The target is a bacterial (S)-ureidoglycine aminohydrolase cupin domain-containing protein, and the sequence used here may represent a single domain of it. Its binding site combines short stretches of strand with the surrounding loops.

Target sequence: MTHFPGASERSFPSMEVEGCNAWLGDVAASDDPDKTIVSGFFRMEKSDKPLVYDYTYHEMKCIFAGGFTITDETGQSVEARPGDVFYFPAGSQITFETDDFGVGFFCGQRREGEG

Starting design, a helical minibinder of 77 residues: QKTPLQDYYQAKREGREPDPLFVKAFEAFEAAREKARKRILKKYKGNKQKGSRKIRKAIQRLFREFKEAYREAKAAQ

The site includes the target's strand residues Val52 to Tyr55, the adjoining Thr56, and segments around Glu16, Gly91 and Arg111. Each step makes one change to the binder and compares the result with the incumbent, the best design so far. All structures and binding effects described here are predicted by computation, and none has been measured in the laboratory.

## Step 1: Leu5Phe

Leu5Phe, in the binder's first helix, is predicted to diminish binding. Like leucine, the ring rests on target Ala90 and Gly91, but binder Thr3 loses contact with target Gly91, and binder Gln6 with target Pro89. The extra bulk may displace these neighbours. Leucine stays.

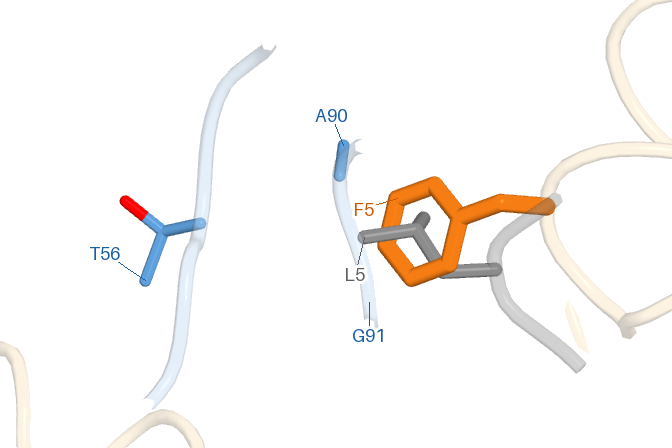
Leu5Phe beside target Thr56, Ala90 and Gly91, with the old side chain in gray, the new one in orange and target residues in blue. Throughout, dashed lines are the polar contacts of just the one model drawn; a bond that most other predictions lack is treated as absent in the text.

## Step 2: Arg37Phe

With Arg37Phe, in the second helix, predicted binding is essentially unchanged. Arginine forms a salt bridge with target Glu114 while lying against the like-charged target Arg111. Phenylalanine packs against both, so losing the attraction may be offset by relief from the repulsion. The incumbent stands.

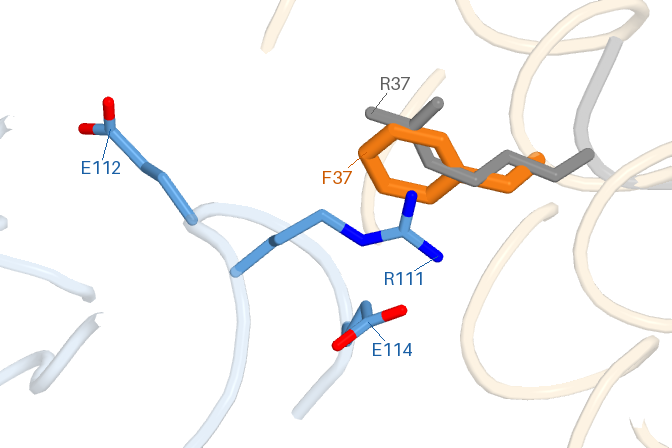
Arg37Phe with target Arg111, Glu112 and Glu114.

## Step 3: Arg33Glu

Arg33Glu reverses a charge in the second helix, and the design ranks lower. Arginine sits close to the positive target Arg111, but glutamate ends up near the negative target Glu114. Because this patch carries both charges, the reversal seems only to exchange one repulsion for another. It is discarded.

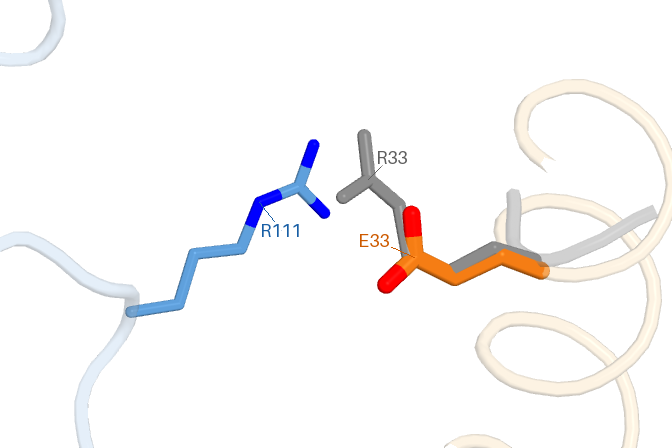
Arg33Glu near target Arg111.

## Step 4: Arg37Leu

For Arg37Leu, the predicted effect is negative, and arginine remains. Leucine touches target Glu114 but has neither the salt bridge nor the packing against target Arg111, and binder Ser52 loses contact with target Gly113. Since phenylalanine is tolerated without a salt bridge, the likelier shortcoming is leucine's failure to reach the target arginine.

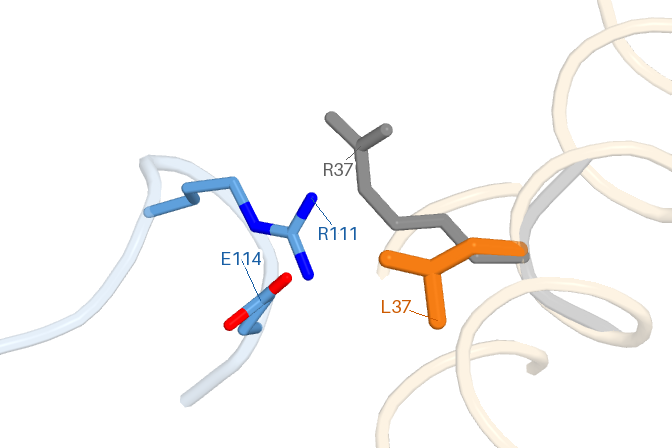
Arg37Leu with target Arg111 and Glu114.

## Step 5: Glu34Ser

The design carrying Glu34Ser, also in the second helix, is predicted to bind more weakly. Glutamate pairs with target Arg111, whereas the short, neutral serine makes no lasting contact. New interactions elsewhere, including a salt bridge from binder Arg33 to target Glu114, apparently do not compensate. The change is dropped.

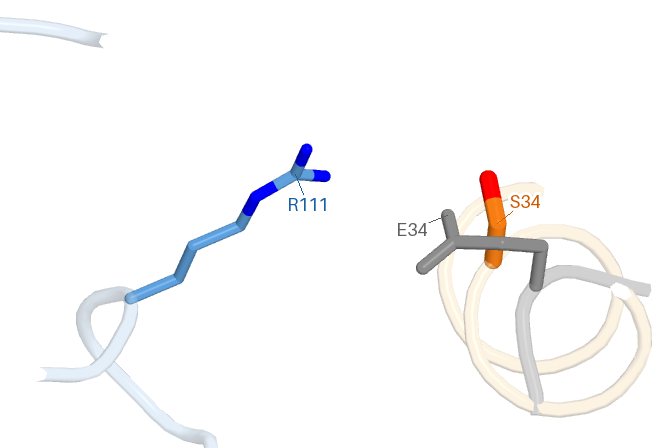
Glu34Ser opposite target Arg111.

## Step 6: Arg53Glu

Arg53Glu, in the third helix, leaves the ranking about where it was. The salt bridge to target Glu16 gives way to a meeting of like charges, although packing persists and binder Lys57 also comes to touch that glutamate. Such tolerance suggests that this salt bridge contributes little. The incumbent is retained.

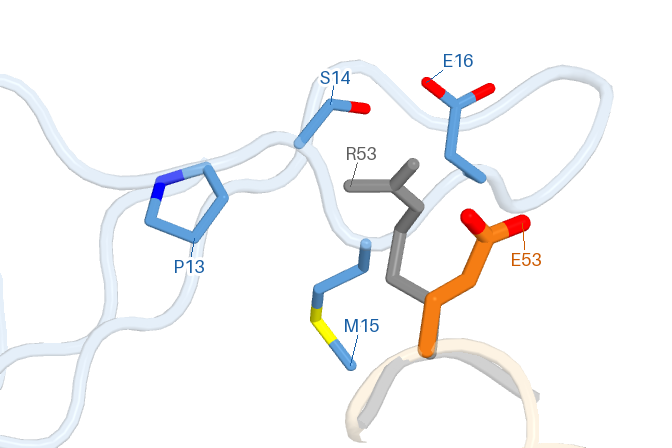
Arg53Glu beside the target loop from Pro13 to Glu16.

## Step 7: Ile59Pro

Ile59Pro, within the third helix, ranks lower and is set aside. Isoleucine spans target Thr56 and Glu114, while proline touches only the glutamate. Proline also cannot donate a helical backbone hydrogen bond, and the resulting distortion could explain why binder Gln49 and Ser52 lose their target contacts.

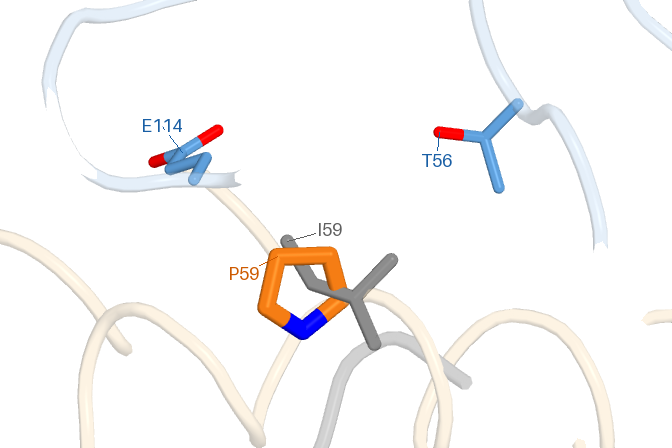
Ile59Pro with target Thr56 and Glu114.

## Step 8: Ile55Phe

Ile55Phe, one turn earlier in that helix, is predicted to diminish binding sharply. Both side chains pack against target Glu114, but with the ring present, binder Ile59 no longer does. Crowding is a plausible cause, though the contacts alone hardly account for so large an effect. Isoleucine is kept.

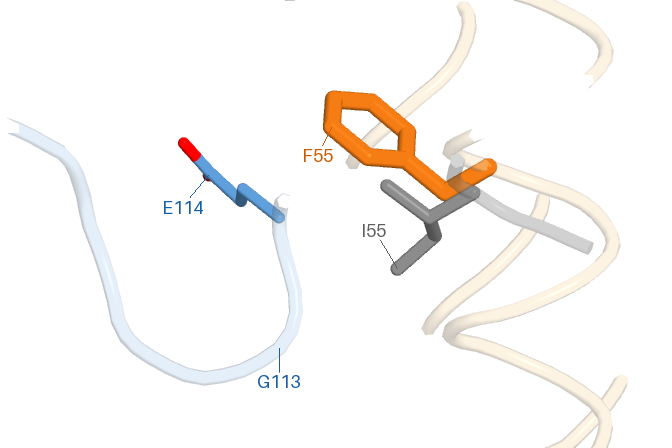
Ile55Phe beside target Gly113 and Glu114.

## Step 9: Ser52Phe

Ser52Phe, early in the third helix, has a roughly neutral predicted effect. The ring keeps serine's contact with target Gly113 and adds target Glu112, but the binder shifts position. Its opening residues lose contacts along target Pro89 to Gly91, while binder Gln6 and Tyr9 form hydrogen bonds to target Glu73 and the Thr56 backbone, respectively. Gains and losses appear to cancel, and the incumbent holds.

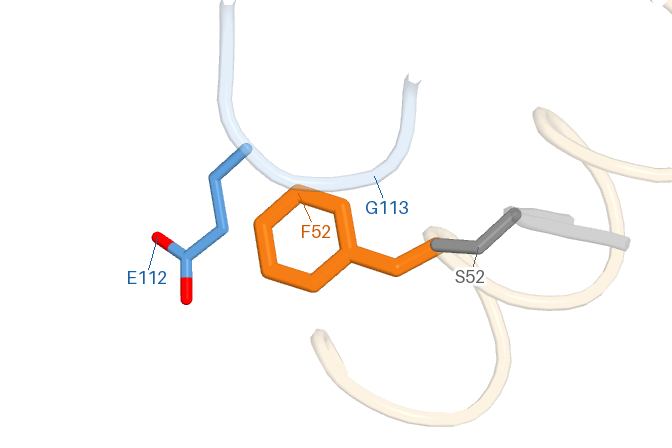
Ser52Phe with target Glu112 and Gly113.

## Step 10: Ile59Thr

With Ile59Thr, the binder is predicted to bind more weakly. The smaller, more polar threonine only grazes target Thr56 and gives up isoleucine's packing on target Glu114. Together with the proline result, this suggests a need for enough nonpolar bulk to fill the space between them. The change is not adopted.

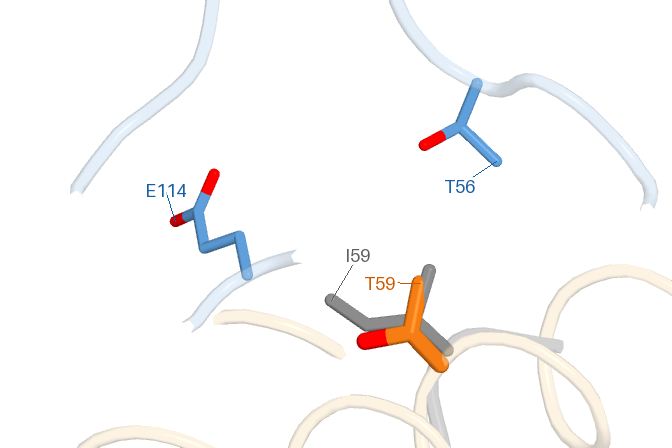
Ile59Thr with target Thr56 and Glu114.

## Step 11: Arg56Tyr

The predicted effect of Arg56Tyr, in the middle of the third helix, is strongly negative. Arginine hydrogen-bonds to the backbone of target Met15 and packs against that residue, Tyr53 and Gly115. Tyrosine retains only the contacts with target Tyr53 and Gly115. Binder Gln60 and Arg64 also lose interactions with the target strand, suggesting that the rigid ring disturbs how the helix sits. Arginine stays.

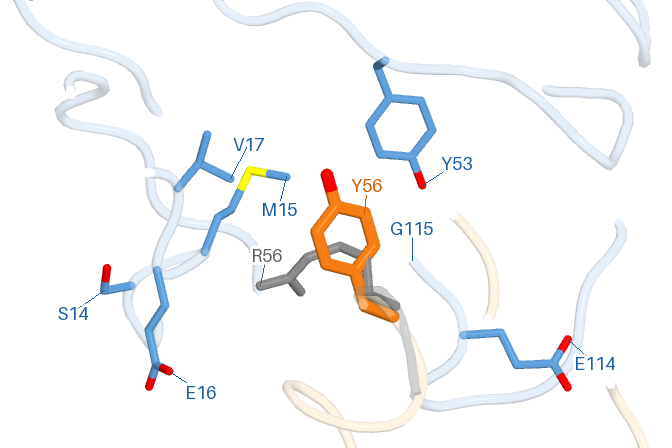
Arg56Tyr among target residues including Met15, Tyr53 and Gly115.

## Step 12: Glu34Gln

Glu34Gln ranks lower, leaving the incumbent in place. Glutamine is nearly the same size as glutamate, yet it merely brushes target Arg111 where glutamate forms a salt bridge. With serine also disfavored, the negative charge appears to be what matters at this second-helix position.

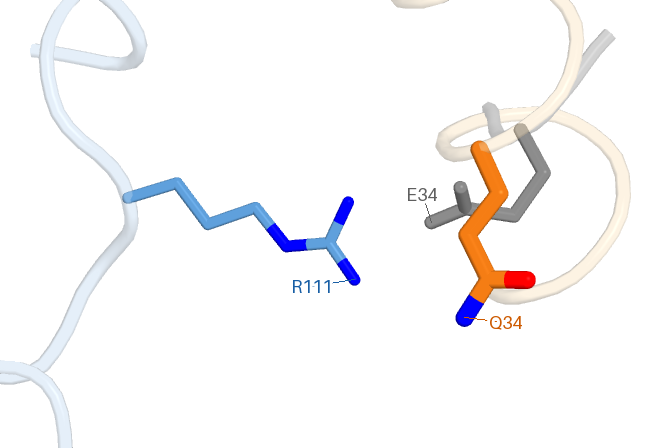
Glu34Gln opposite target Arg111.

## Step 13: Arg64Tyr

Arg64Tyr, further along the third helix, is predicted to diminish binding. Arginine packs against target Asp54, forms a salt bridge with it and hydrogen-bonds to the backbone of target Val52. Tyrosine sustains none of this, presumably because it lacks the charge and flexible reach that suit this acidic stretch of strand. The change is rejected.

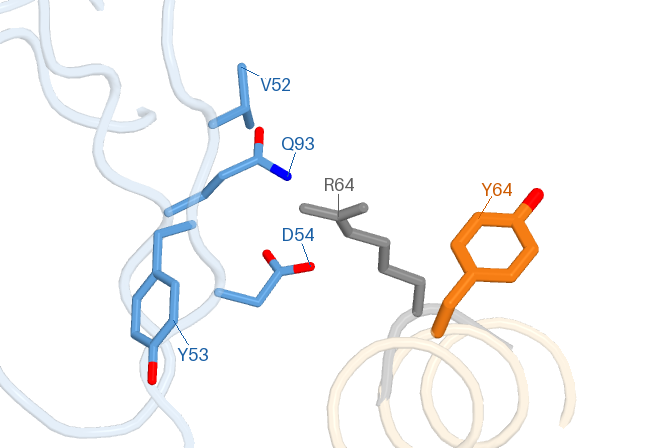
Arg64Tyr with target Val52, Tyr53, Asp54 and Gln93.

## Step 14: Arg56Gln

Arg56Gln makes little difference to predicted binding, so arginine is retained. Glutamine gives up target Met15 and Tyr53 and rests on target Glu114 and Gly115, while binder Arg33 gains a salt bridge to target Glu114. Arginine's particular contacts are therefore replaceable. The contrast with tyrosine suggests that a flexible polar side chain can adapt to this space where a ring cannot.

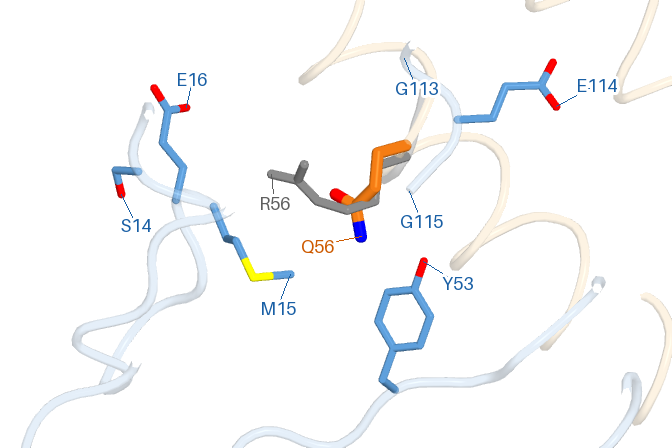
Arg56Gln among target residues including Met15, Tyr53, Glu114 and Gly115.

## Step 15: Gln6Met

Gln6Met, in the first helix, is predicted to boost binding. Methionine preserves glutamine's packing on target Pro89 and extends it to target Ser92, and its flexible nonpolar chain probably suits the proline surface better than an amide does. Binder Thr3 and Arg56 also gain hydrogen bonds to the backbones of target Gly91 and Gly115, respectively, although the Thr3 bond appears in several lower-ranked variants too. This design becomes the incumbent.

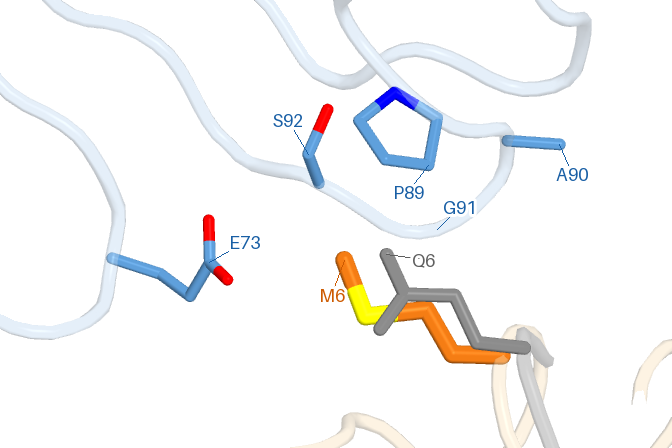
Gln6Met with target Glu73 and Pro89 to Ser92.

## Step 16: Ser52Phe

Ser52Phe, now made alongside Met6, ranks lower. The ring again adds target Glu112 to the contact with Gly113, but binder Leu5, Gln49 and Arg53 lose their packing on target Ala90, Pro13 and Glu16, respectively. New first-helix contacts seem insufficient to balance this, showing that a change neutral in one design can be costly in another. Serine stays.

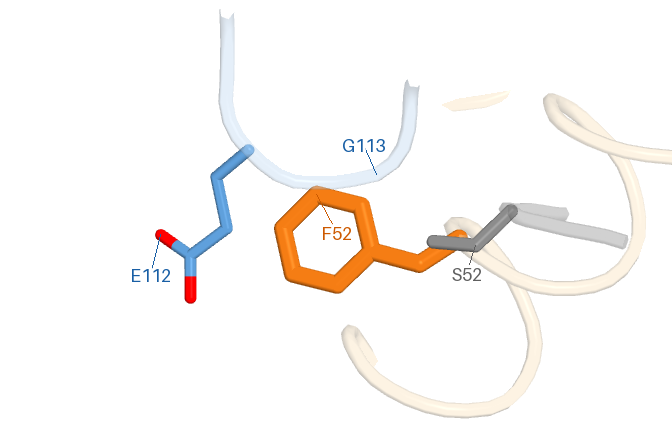
Ser52Phe beside target Glu112 and Gly113.

## Step 17: Gln60Leu

The design with Gln60Leu, in the third helix, is predicted to bind far more weakly. Glutamine packs on target Tyr53 and Asp54 and hydrogen-bonds to the latter's backbone. Leucine cannot form that bond and scarcely reaches the aspartate. Binder Arg56 and Lys57 lose backbone hydrogen bonds to the target as well, so the amide may help position this whole stretch. The incumbent is unchanged.

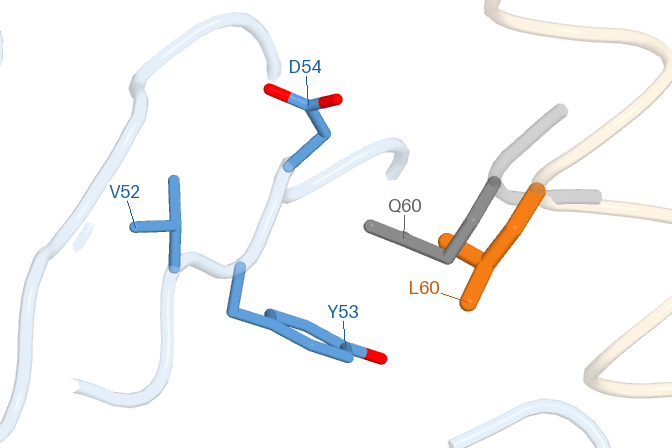
Gln60Leu against target Val52, Tyr53 and Asp54.

## Step 18: Arg53Val

For Arg53Val, the predicted effect is positive. Valine gives up the salt bridge with target Glu16 but still packs against it, and binder Lys50, a turn away, takes over the pairing. Given that glutamate is also tolerated here, position 53 seems not to need a positive charge, and a compact side chain may leave room for the lysine. The new incumbent carries both Met6 and Val53.

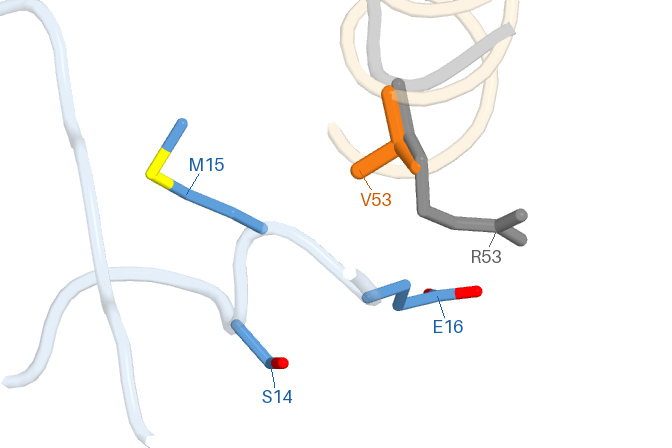
Arg53Val beside target Ser14, Met15 and Glu16.

## Step 19: Arg56Ile

Arg56Ile ranks much lower and is not kept. Of arginine's partners on the target, isoleucine retains only Gly115, losing Met15 and Tyr53, and binder Ile55 comes away from target Glu114. Glutamine loses those same partners at little cost in an earlier design, so the penalty more likely reflects a stiff, branched, nonpolar side chain fitting poorly among polar backbone groups.

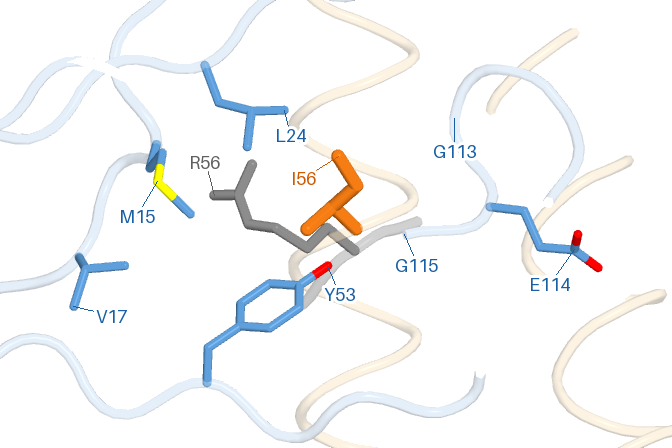
Arg56Ile among target residues including Met15, Tyr53, Glu114 and Gly115.

## What the target wants from a binder

The best design overall combines Gln6Met and Arg53Val. It ranks far higher than the starting design, and its interface is predicted with confidence.

Final sequence: QKTPLMDYYQAKREGREPDPLFVKAFEAFEAAREKARKRILKKYKGNKQKGSVKIRKAIQRLFREFKEAYREAKAAQ

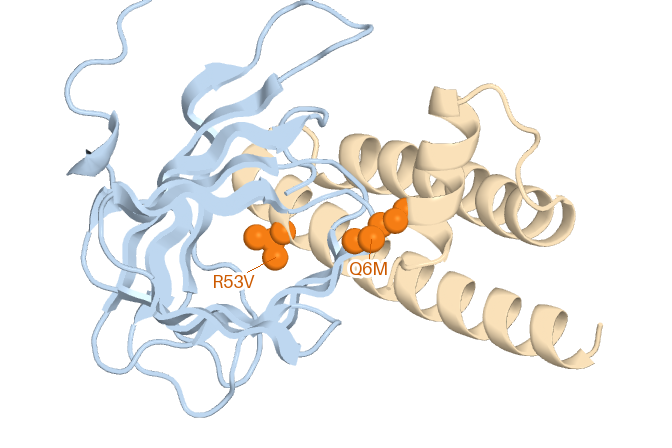
The whole final complex, with the target in pale blue, the binder in pale orange and the side chains that differ from the start as orange spheres.

The predictions favor an interface carried mainly by the binder's third helix, with polar side chains facing the target's strand and loop backbone. Binder Gln60 hydrogen-bonds to the backbone of target Asp54, and binder Arg64 pairs with its charge, supported by Phe63 and Lys67, which remain untested. Position 56 appears to need a flexible polar residue, arginine or glutamine. Positions 55 and 59 favor isoleucine beside target Glu114, and position 53 favors a compact valine, with binder Lys50 supplying the charge for target Glu16.

In the first helix, the predictions favor leucine at position 5 and methionine at position 6 against the target's Pro89 to Ser92 segment. In the second, they favor a negative charge at position 34 opposite target Arg111, and a side chain at position 37 that can lie against that arginine, as arginine and phenylalanine do.

The predictions weigh most heavily against phenylalanine at binder position 55, tyrosine or isoleucine at 56, and leucine at 60. They also disfavor proline or threonine at 59, tyrosine at 64, leucine at 37, glutamate at 33 and a neutral residue at 34. Added aromatic bulk brings no predicted gain at any position tried, including 5 and 52, where it comes at the expense of contacts elsewhere.